# Mutating a minibinder against ferrous iron transport protein A

The target is ferrous iron transport protein A from Fervidicoccus: MKKLSEVAEGELVNVIEINGGDGLKQKLFRLGIMPGTEIKVIRNSIGPIIAEVRGVQIAIGRGMASKIIVIEKESFKKGMGDSKDYLSR

The starting design is a helical minibinder of 86 residues: SERQRVLDEILSVLRRRAAEAEGALRRALRFMIRWIEGAGRIPSLSPQAIRNLFQILHEGAREALIEAGASPETIAELDAVADELQ

In silico complex, binder last:
């Protein structure tokens, strides 16, 4: 589990928690970001993070992104192994 | 604490169901156990964040089992775990 600001480009994540007050939560909610939301990190270098949320690319400031706790879907899928392996065992 | 009660609640159900399960279902439940145990070692995660993590893990496991061609009965067993925790 990590902050959205720490997610590598190209990764898919799900939001676990927003670590901030109601004002921050409302701002993120208006952008479509709440616990459970899937986010694809498009760019994460200098400046705002460019993320895809529900098919729309948005810019998320690094301060806000550092308060969004996520789980990476690739790490989650790797931990469960290849999908077909579950059936063969 | 509420946090510890949530952890204990989720883990007791997952562990019991994993002990009864075989194959892909057991592996999926054990995977979920590892993540919830990991969350328990992060003191800053709220009780609600742990419940949110469980929901995310359940949906991910469900998707993985469906993709692997798991039977409807296996999917129903996984879903029953989530229903038990509601």
């Amino acid at each position: 589990m990590k902050k959205l600001s720490e997610v590598a480009e190209g990764e898919l994540v799900n939001v676990i928690e927003i670590n901030g007050g109601d004002g921050l939560k409302q701002k993120l909610f208006r952008l479509g970001i709440m616990p459970g939301t899937e986010i694809k990190v498009i760019r994460n270098s200098i400046g705002p993070i460019i993320a895809e949320v529900r098919g729309v690319q948005i810019a998320i400031g690094r301060g806000m992104a550092s308060k969004i706790i996520v789980i990476e879907k690739e790490s989650f899928k790797k931990g469960m192994g290849d999908s077909k392996d579950y059936l063969s065992r | 604490s509420e946090r510890q009660r949530v952890l204990d609640e989720i883990l007791s159900v997952l562990r019991r169901r994993a002990a009864e399960a075989e194959g892909a279902l057991r592996r999926a439940l054990r995977f979920m156990i590892r993540w919830i145990e990991g969350a328990g070692r992060i003191p800053s995660l709220s009780p609600q964040a742990i419940r949110n993590l469980f929901q995310i893990l359940h949906e991910g496991a469900r998707e993985a089992l469906i993709e692997a061609g798991a039977s409807p009965e296996t999917i129903a067993e996984l879903d029953a775990v989530a229903d038990e925790l509601q």

The site on the target includes strand residues N14 to E17, I69 and I71, a helical stretch from K73 to M80, and loop residues such as M1, D85 and R89. Every structure here, and every gain, loss or tie, is estimated by computation rather than measured.

Each step makes one mutation in the template, meaning the best design so far. The first template is the starting design, which cannot be placed on the target with confidence.

## The binder's second and third helices

Step 1 changes F to N at position 31, in helix 2, replacing an aromatic ring whose target contacts are unknown with a small polar amide. Adding this mutation should make no real difference to predicted binding, and the template is kept. The pose remains uncertain, so contacts cannot explain the tie.

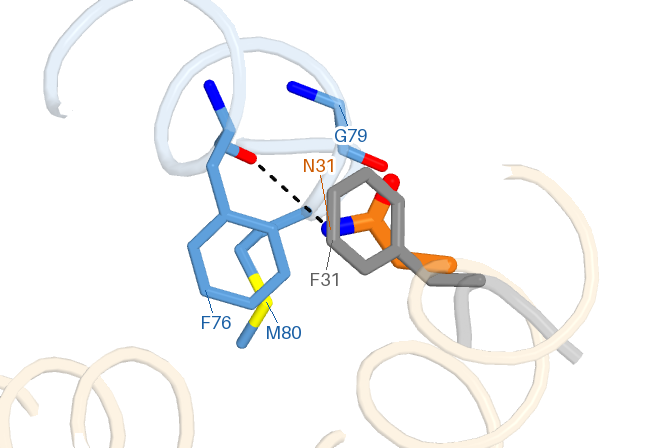
F to N at binder position 31, with the old side chain in gray, the new one in orange, and target residues F76, G79 and M80 in blue. Only one of the repeated predictions is pictured each time, with dashes for its possible hydrogen bonds; the text counts only contacts that most of the models share.

Step 2 changes A to I at position 39, also in helix 2, where the alanine has no established partner. If this mutation goes ahead, the template is expected to remain the better binder. The variant's placement is also unreliable. Isoleucine branches close to the backbone and may suit this helical position less well than alanine.

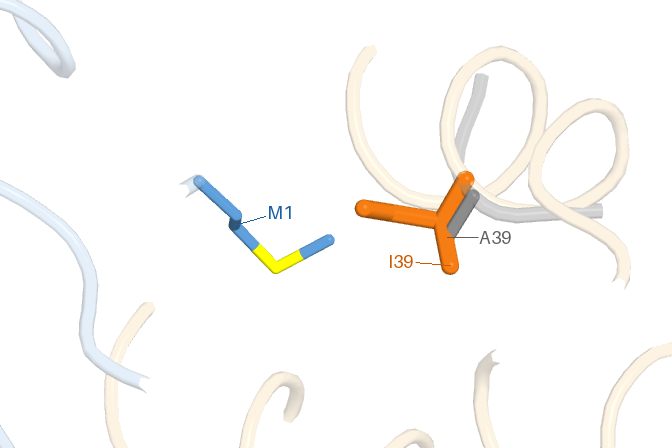
A to I at position 39, with the old binder laid onto the new pose and target M1 shown.

Step 3 changes L to D at position 57, in helix 3, where the leucine's contacts are unresolved. Predicted binding goes down. No dependable pose emerges, but aspartate is a poor helix former and is costly to bury, so it plausibly disrupts a position that needs a hydrophobic side chain.

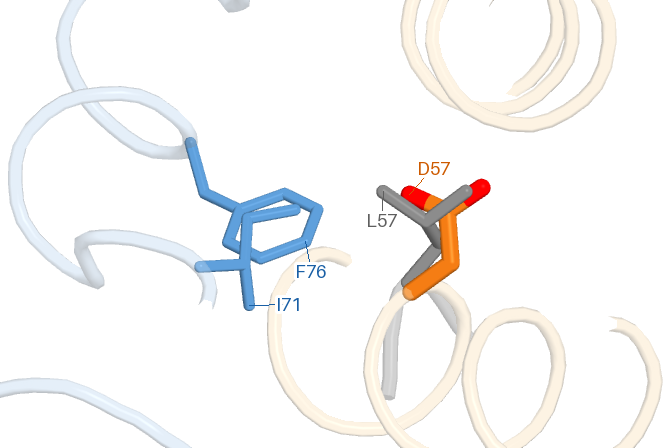
L to D at position 57, shown with target I71 and F76.

Step 4 changes A to S at position 64, adding a hydroxyl to another helix 3 residue with unknown contacts. The mutation should make modelled binding weaker. The complex is still ill defined. Serine is more polar than alanine and less favorable in a helix, and either property could account for the loss.

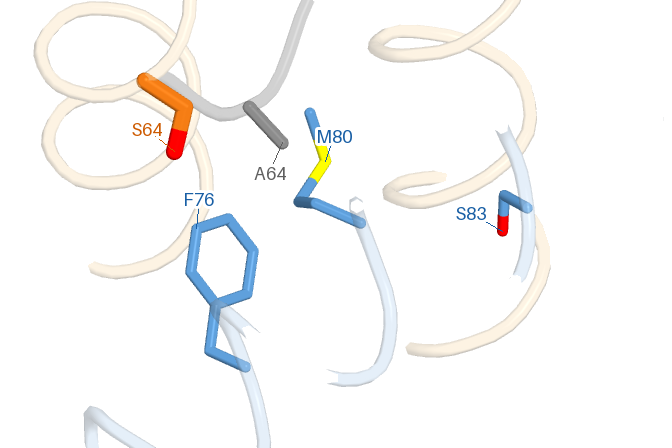
A to S at position 64, shown with target F76, M80 and S83.

Step 5 changes A to P at position 61, within the same helix and again without known partners. Here the template is predicted to bind better than the variant, whose pose is uncertain. Proline lacks the backbone NH that a helix uses for hydrogen bonding, and its ring may also fit poorly in the space of an alanine.

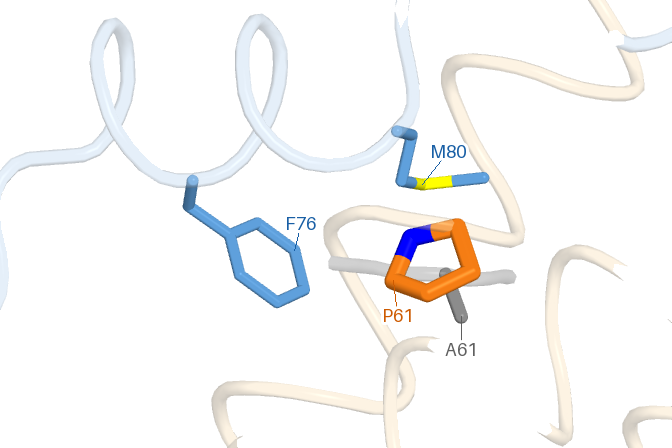
A to P at position 61, shown with target F76 and M80.

Step 6 returns to that alanine, changing A to H at position 61. Computed binding falls, and the placement stays unsettled. Histidine keeps the backbone NH, so proline's particular defect cannot explain both results. Together they suggest that this position favors a small side chain that sits easily in a helix.

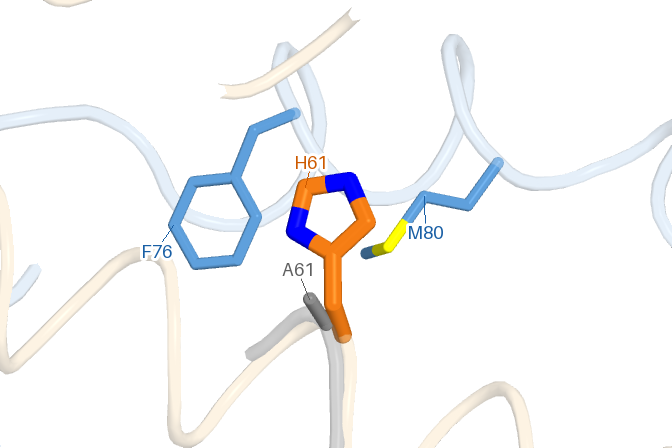
A to H at position 61, shown with target F76 and M80.

Step 7 changes H to Y at position 58, enlarging a helix 3 ring that has no assigned target contact. Adding the tyrosine is expected to weaken binding. There is no trustworthy interface to inspect, and the cause is unclear.

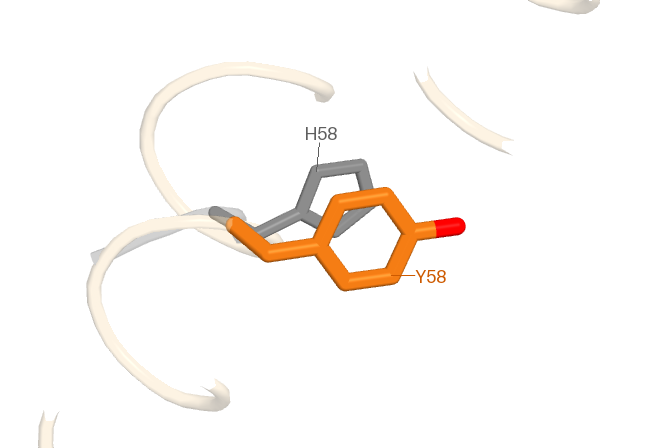
H to Y at position 58, with no target residue close enough to be drawn.

Step 8 changes E to M at position 67, late in helix 3, exchanging a charge with no known partner for a flexible hydrophobic chain. With this mutation, the template is predicted to stay ahead. The pose is again doubtful, but the target's helical stretch carries lysines, and an acidic group may complement them better.

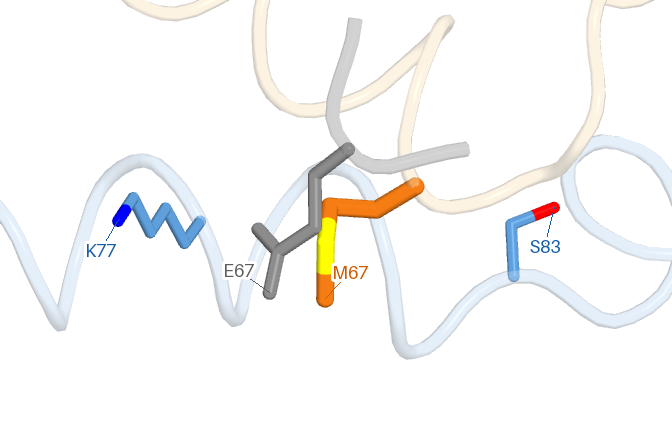
E to M at position 67, shown with target K77 and S83.

## The second helix and the loops

Step 9 changes A to H at position 28, in helix 2, where the alanine's contacts cannot be assigned. Predicted binding drops. The variant has no reliable placement either, so crowding by the larger, more polar ring is only a possibility.

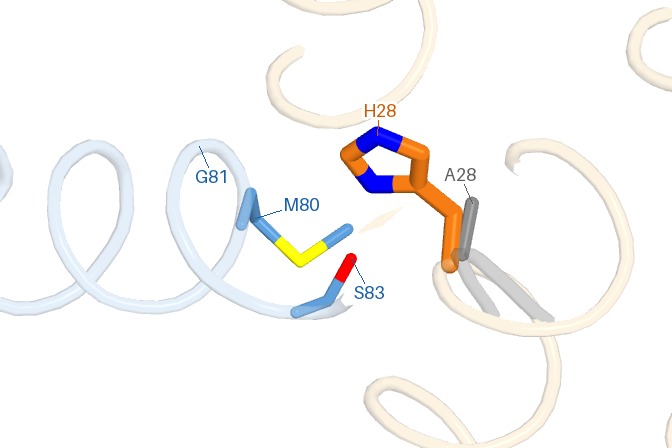
A to H at position 28, with the old binder laid onto the new pose and target M80, G81 and S83 shown.

Step 10 changes S to R at position 46, a residue with undetermined contacts in the loop before helix 3. The arginine should make binding weaker, according to the prediction, and the pose is still unresolved. A serine just ahead of a helix often caps it through a hydrogen bond, a role that arginine would fill poorly.

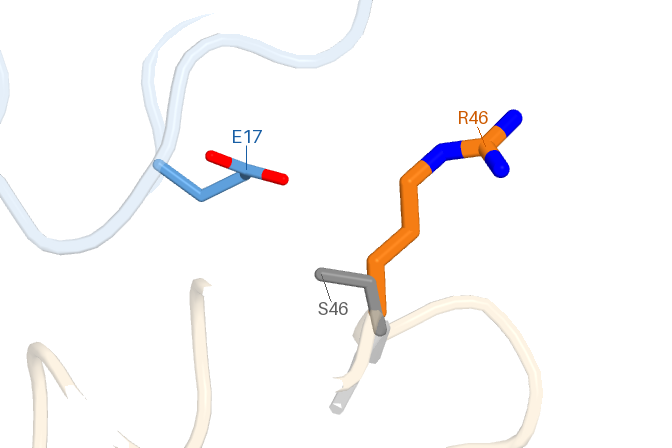
S to R at position 46, shown with target E17.

Step 11 changes A to E at position 70, in the loop after helix 3, where no partner is established. If this mutation goes ahead, the template is expected to be roughly matched as a binder. The added charge leaves the placement uncertain, and the starting design is still the template.

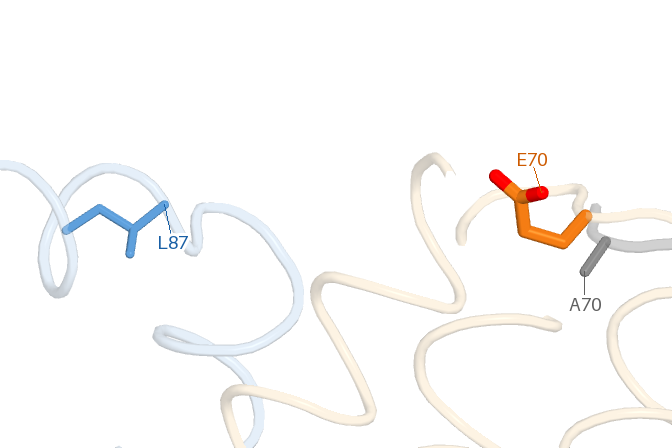
A to E at position 70, shown with target L87.

Step 12 changes I to R at position 42, in the loop between helices 2 and 3. The isoleucine has no contacts that can be trusted. Predicted binding goes up, and this variant becomes the template. There is now a pose to interpret, in which R42 lies against target M1. Arginine's long aliphatic stem can cover a methionine while its charged tip stays near water, which may suit this end of the target chain.

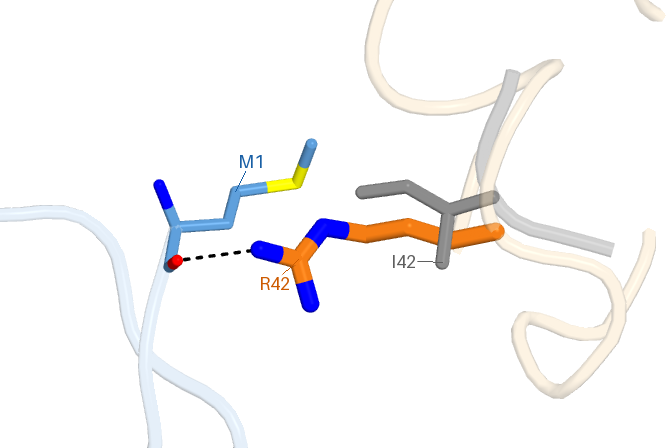
I to R at position 42, shown with target M1.

Step 13 changes G to K at position 38, in helix 2 of the template that now carries R42. The glycine makes no consistent contact with the target. Adding the lysine is predicted to make binding tighter, and the mutation is carried forward. K38 only grazes target M1, which seems too little to explain the gain alone. Replacing a flexible glycine may also steady the helix.

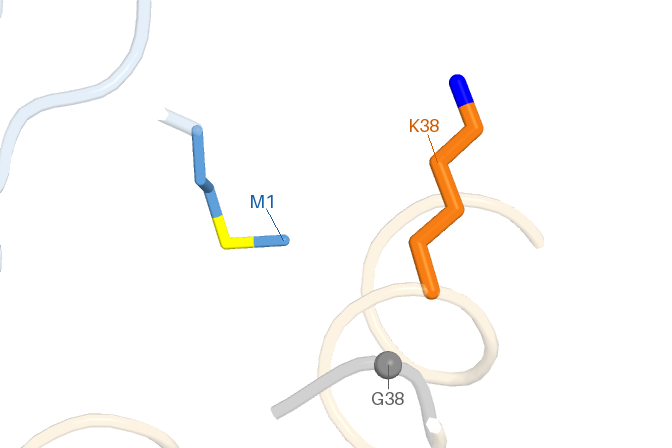
G to K at position 38, shown with target M1.

## The first and second helices

Step 14 changes A to Q at position 19, in helix 1, where the alanine has no lasting contact with the target. The variant is expected to bind about as well as the template, which is retained. Q19 finds no regular partner either, probably because this position lies away from the interface.

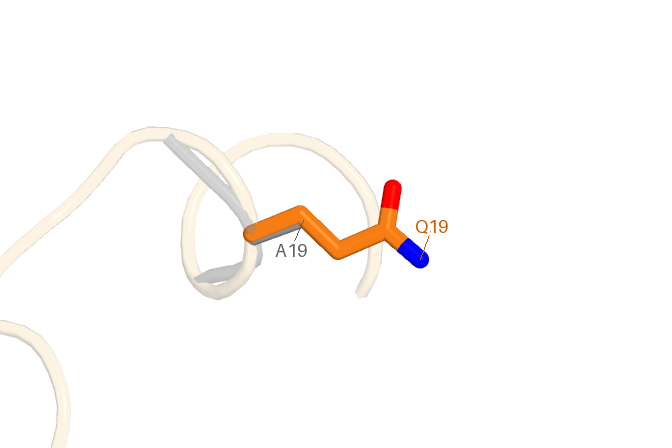
A to Q at position 19, with the old binder laid onto the new pose and no target residue close enough to be drawn.

Step 15 changes R to M at position 30, in helix 2, where the arginine brushes target Y86. Computed binding stays about where it was, so R30 remains. The methionine loses that light contact and forms no stable replacement, suggesting that the touch on Y86 contributes little.

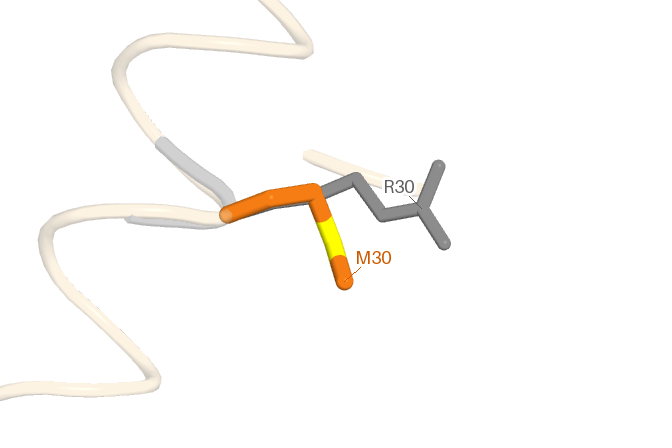
R to M at position 30, with the old binder laid onto the new pose and no target residue close enough to be drawn.

Step 16 changes A to I at position 18, another helix 1 residue without a persistent target contact. Adding the isoleucine should leave predicted binding essentially unchanged, and the template stands. I18 does not engage the target, so its extra hydrophobic surface presumably has nothing there to cover.

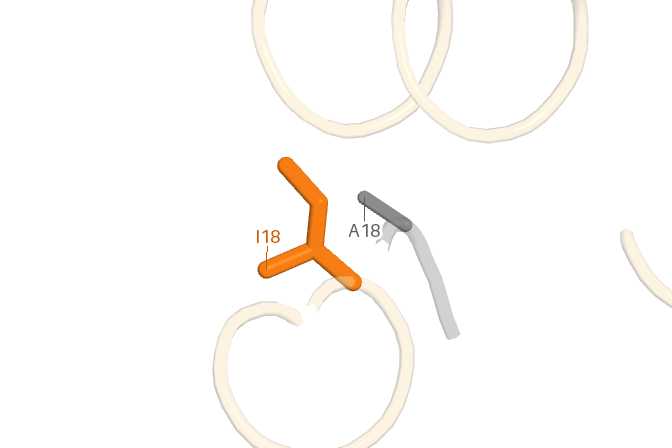
A to I at position 18, with no target residue close enough to be drawn.

Step 17 changes F to A at position 31, in helix 2. In the current template, the phenylalanine rests against target F76, G79 and M80. With this mutation, the template is predicted to be outperformed by a wide margin, and the variant replaces it.

A31 keeps the contacts with F76 and M80, though not G79, and its neighbors find new partners. Binder A28 meets target M80, M32 meets F76, and W35 meets S75. Meanwhile, binder R27 leaves target Y86 and W35 leaves M1. The likely explanation is that the bulky ring holds helix 2 away from the target's helix, whereas a methyl group lets it settle closer. Asparagine is also smaller than phenylalanine but brings no gain in step 1. Its polar amide may suit this hydrophobic patch poorly, although that step also lacks R42 and K38, so the comparison is imperfect.

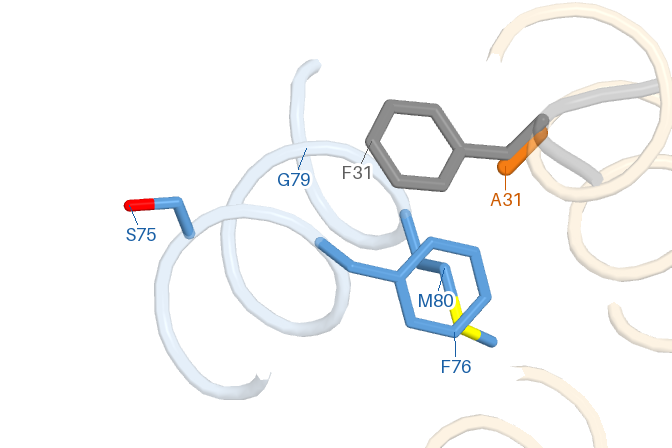
F to A at position 31, shown with target S75, F76, G79 and M80.

## The assembled interface

The best design combines I to R at position 42, G to K at position 38 and F to A at position 31. It is predicted to bind far better than the starting design, and its interface is modelled with confidence.

Its sequence is: SERQRVLDEILSVLRRRAAEAEGALRRALRAMIRWIEKAGRRPSLSPQAIRNLFQILHEGAREALIEAGASPETIAELDAVADELQ

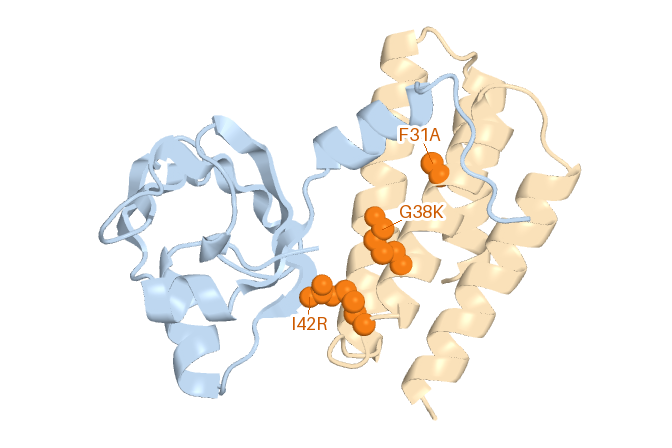
The whole final complex, with the target in pale blue, the binder in pale orange, and side chains that differ from the start as orange spheres.

The predictions favor a close, nonpolar fit around target F76 and M80. Binder A28, A31, A61 and A64 supply small side chains there, flanked by the larger M32, W35, L57 and L65. W35 and L57 also reach target I71, as do L53 and I56. This arrangement offers a plausible reading of the earlier losses at positions 28, 57, 61 and 64, although those mutations are tested only in the starting design.

At target M1, the predictions favor long side chains with charged tips at binder positions 38 and 42, alongside A39 and L45. In the final model, both K38 and R42 lie against the methionine, and R42 also hydrogen bonds to its backbone.

Polar contacts border the hydrophobic center. Binder S46 hydrogen bonds to target E17, and N52 to the backbone of target I16. The binder's E59, E63 and E67 form salt bridges with the target's K73 and K77, which argues for keeping this side of helix 3 acidic. Binder R30 pairs with target D85 but also sits near the like charge of R89, so its net value is uncertain.

The predictions thus favor alanine at binder positions 28, 31, 39, 61 and 64, a hydrophobic residue at 57, histidine over tyrosine at 58, serine at 46, glutamate at 67, lysine at 38 and arginine at 42. They discourage crowding or adding polarity to the face that meets target F76 and M80, placing proline within helix 3, and removing the acid opposite target K77.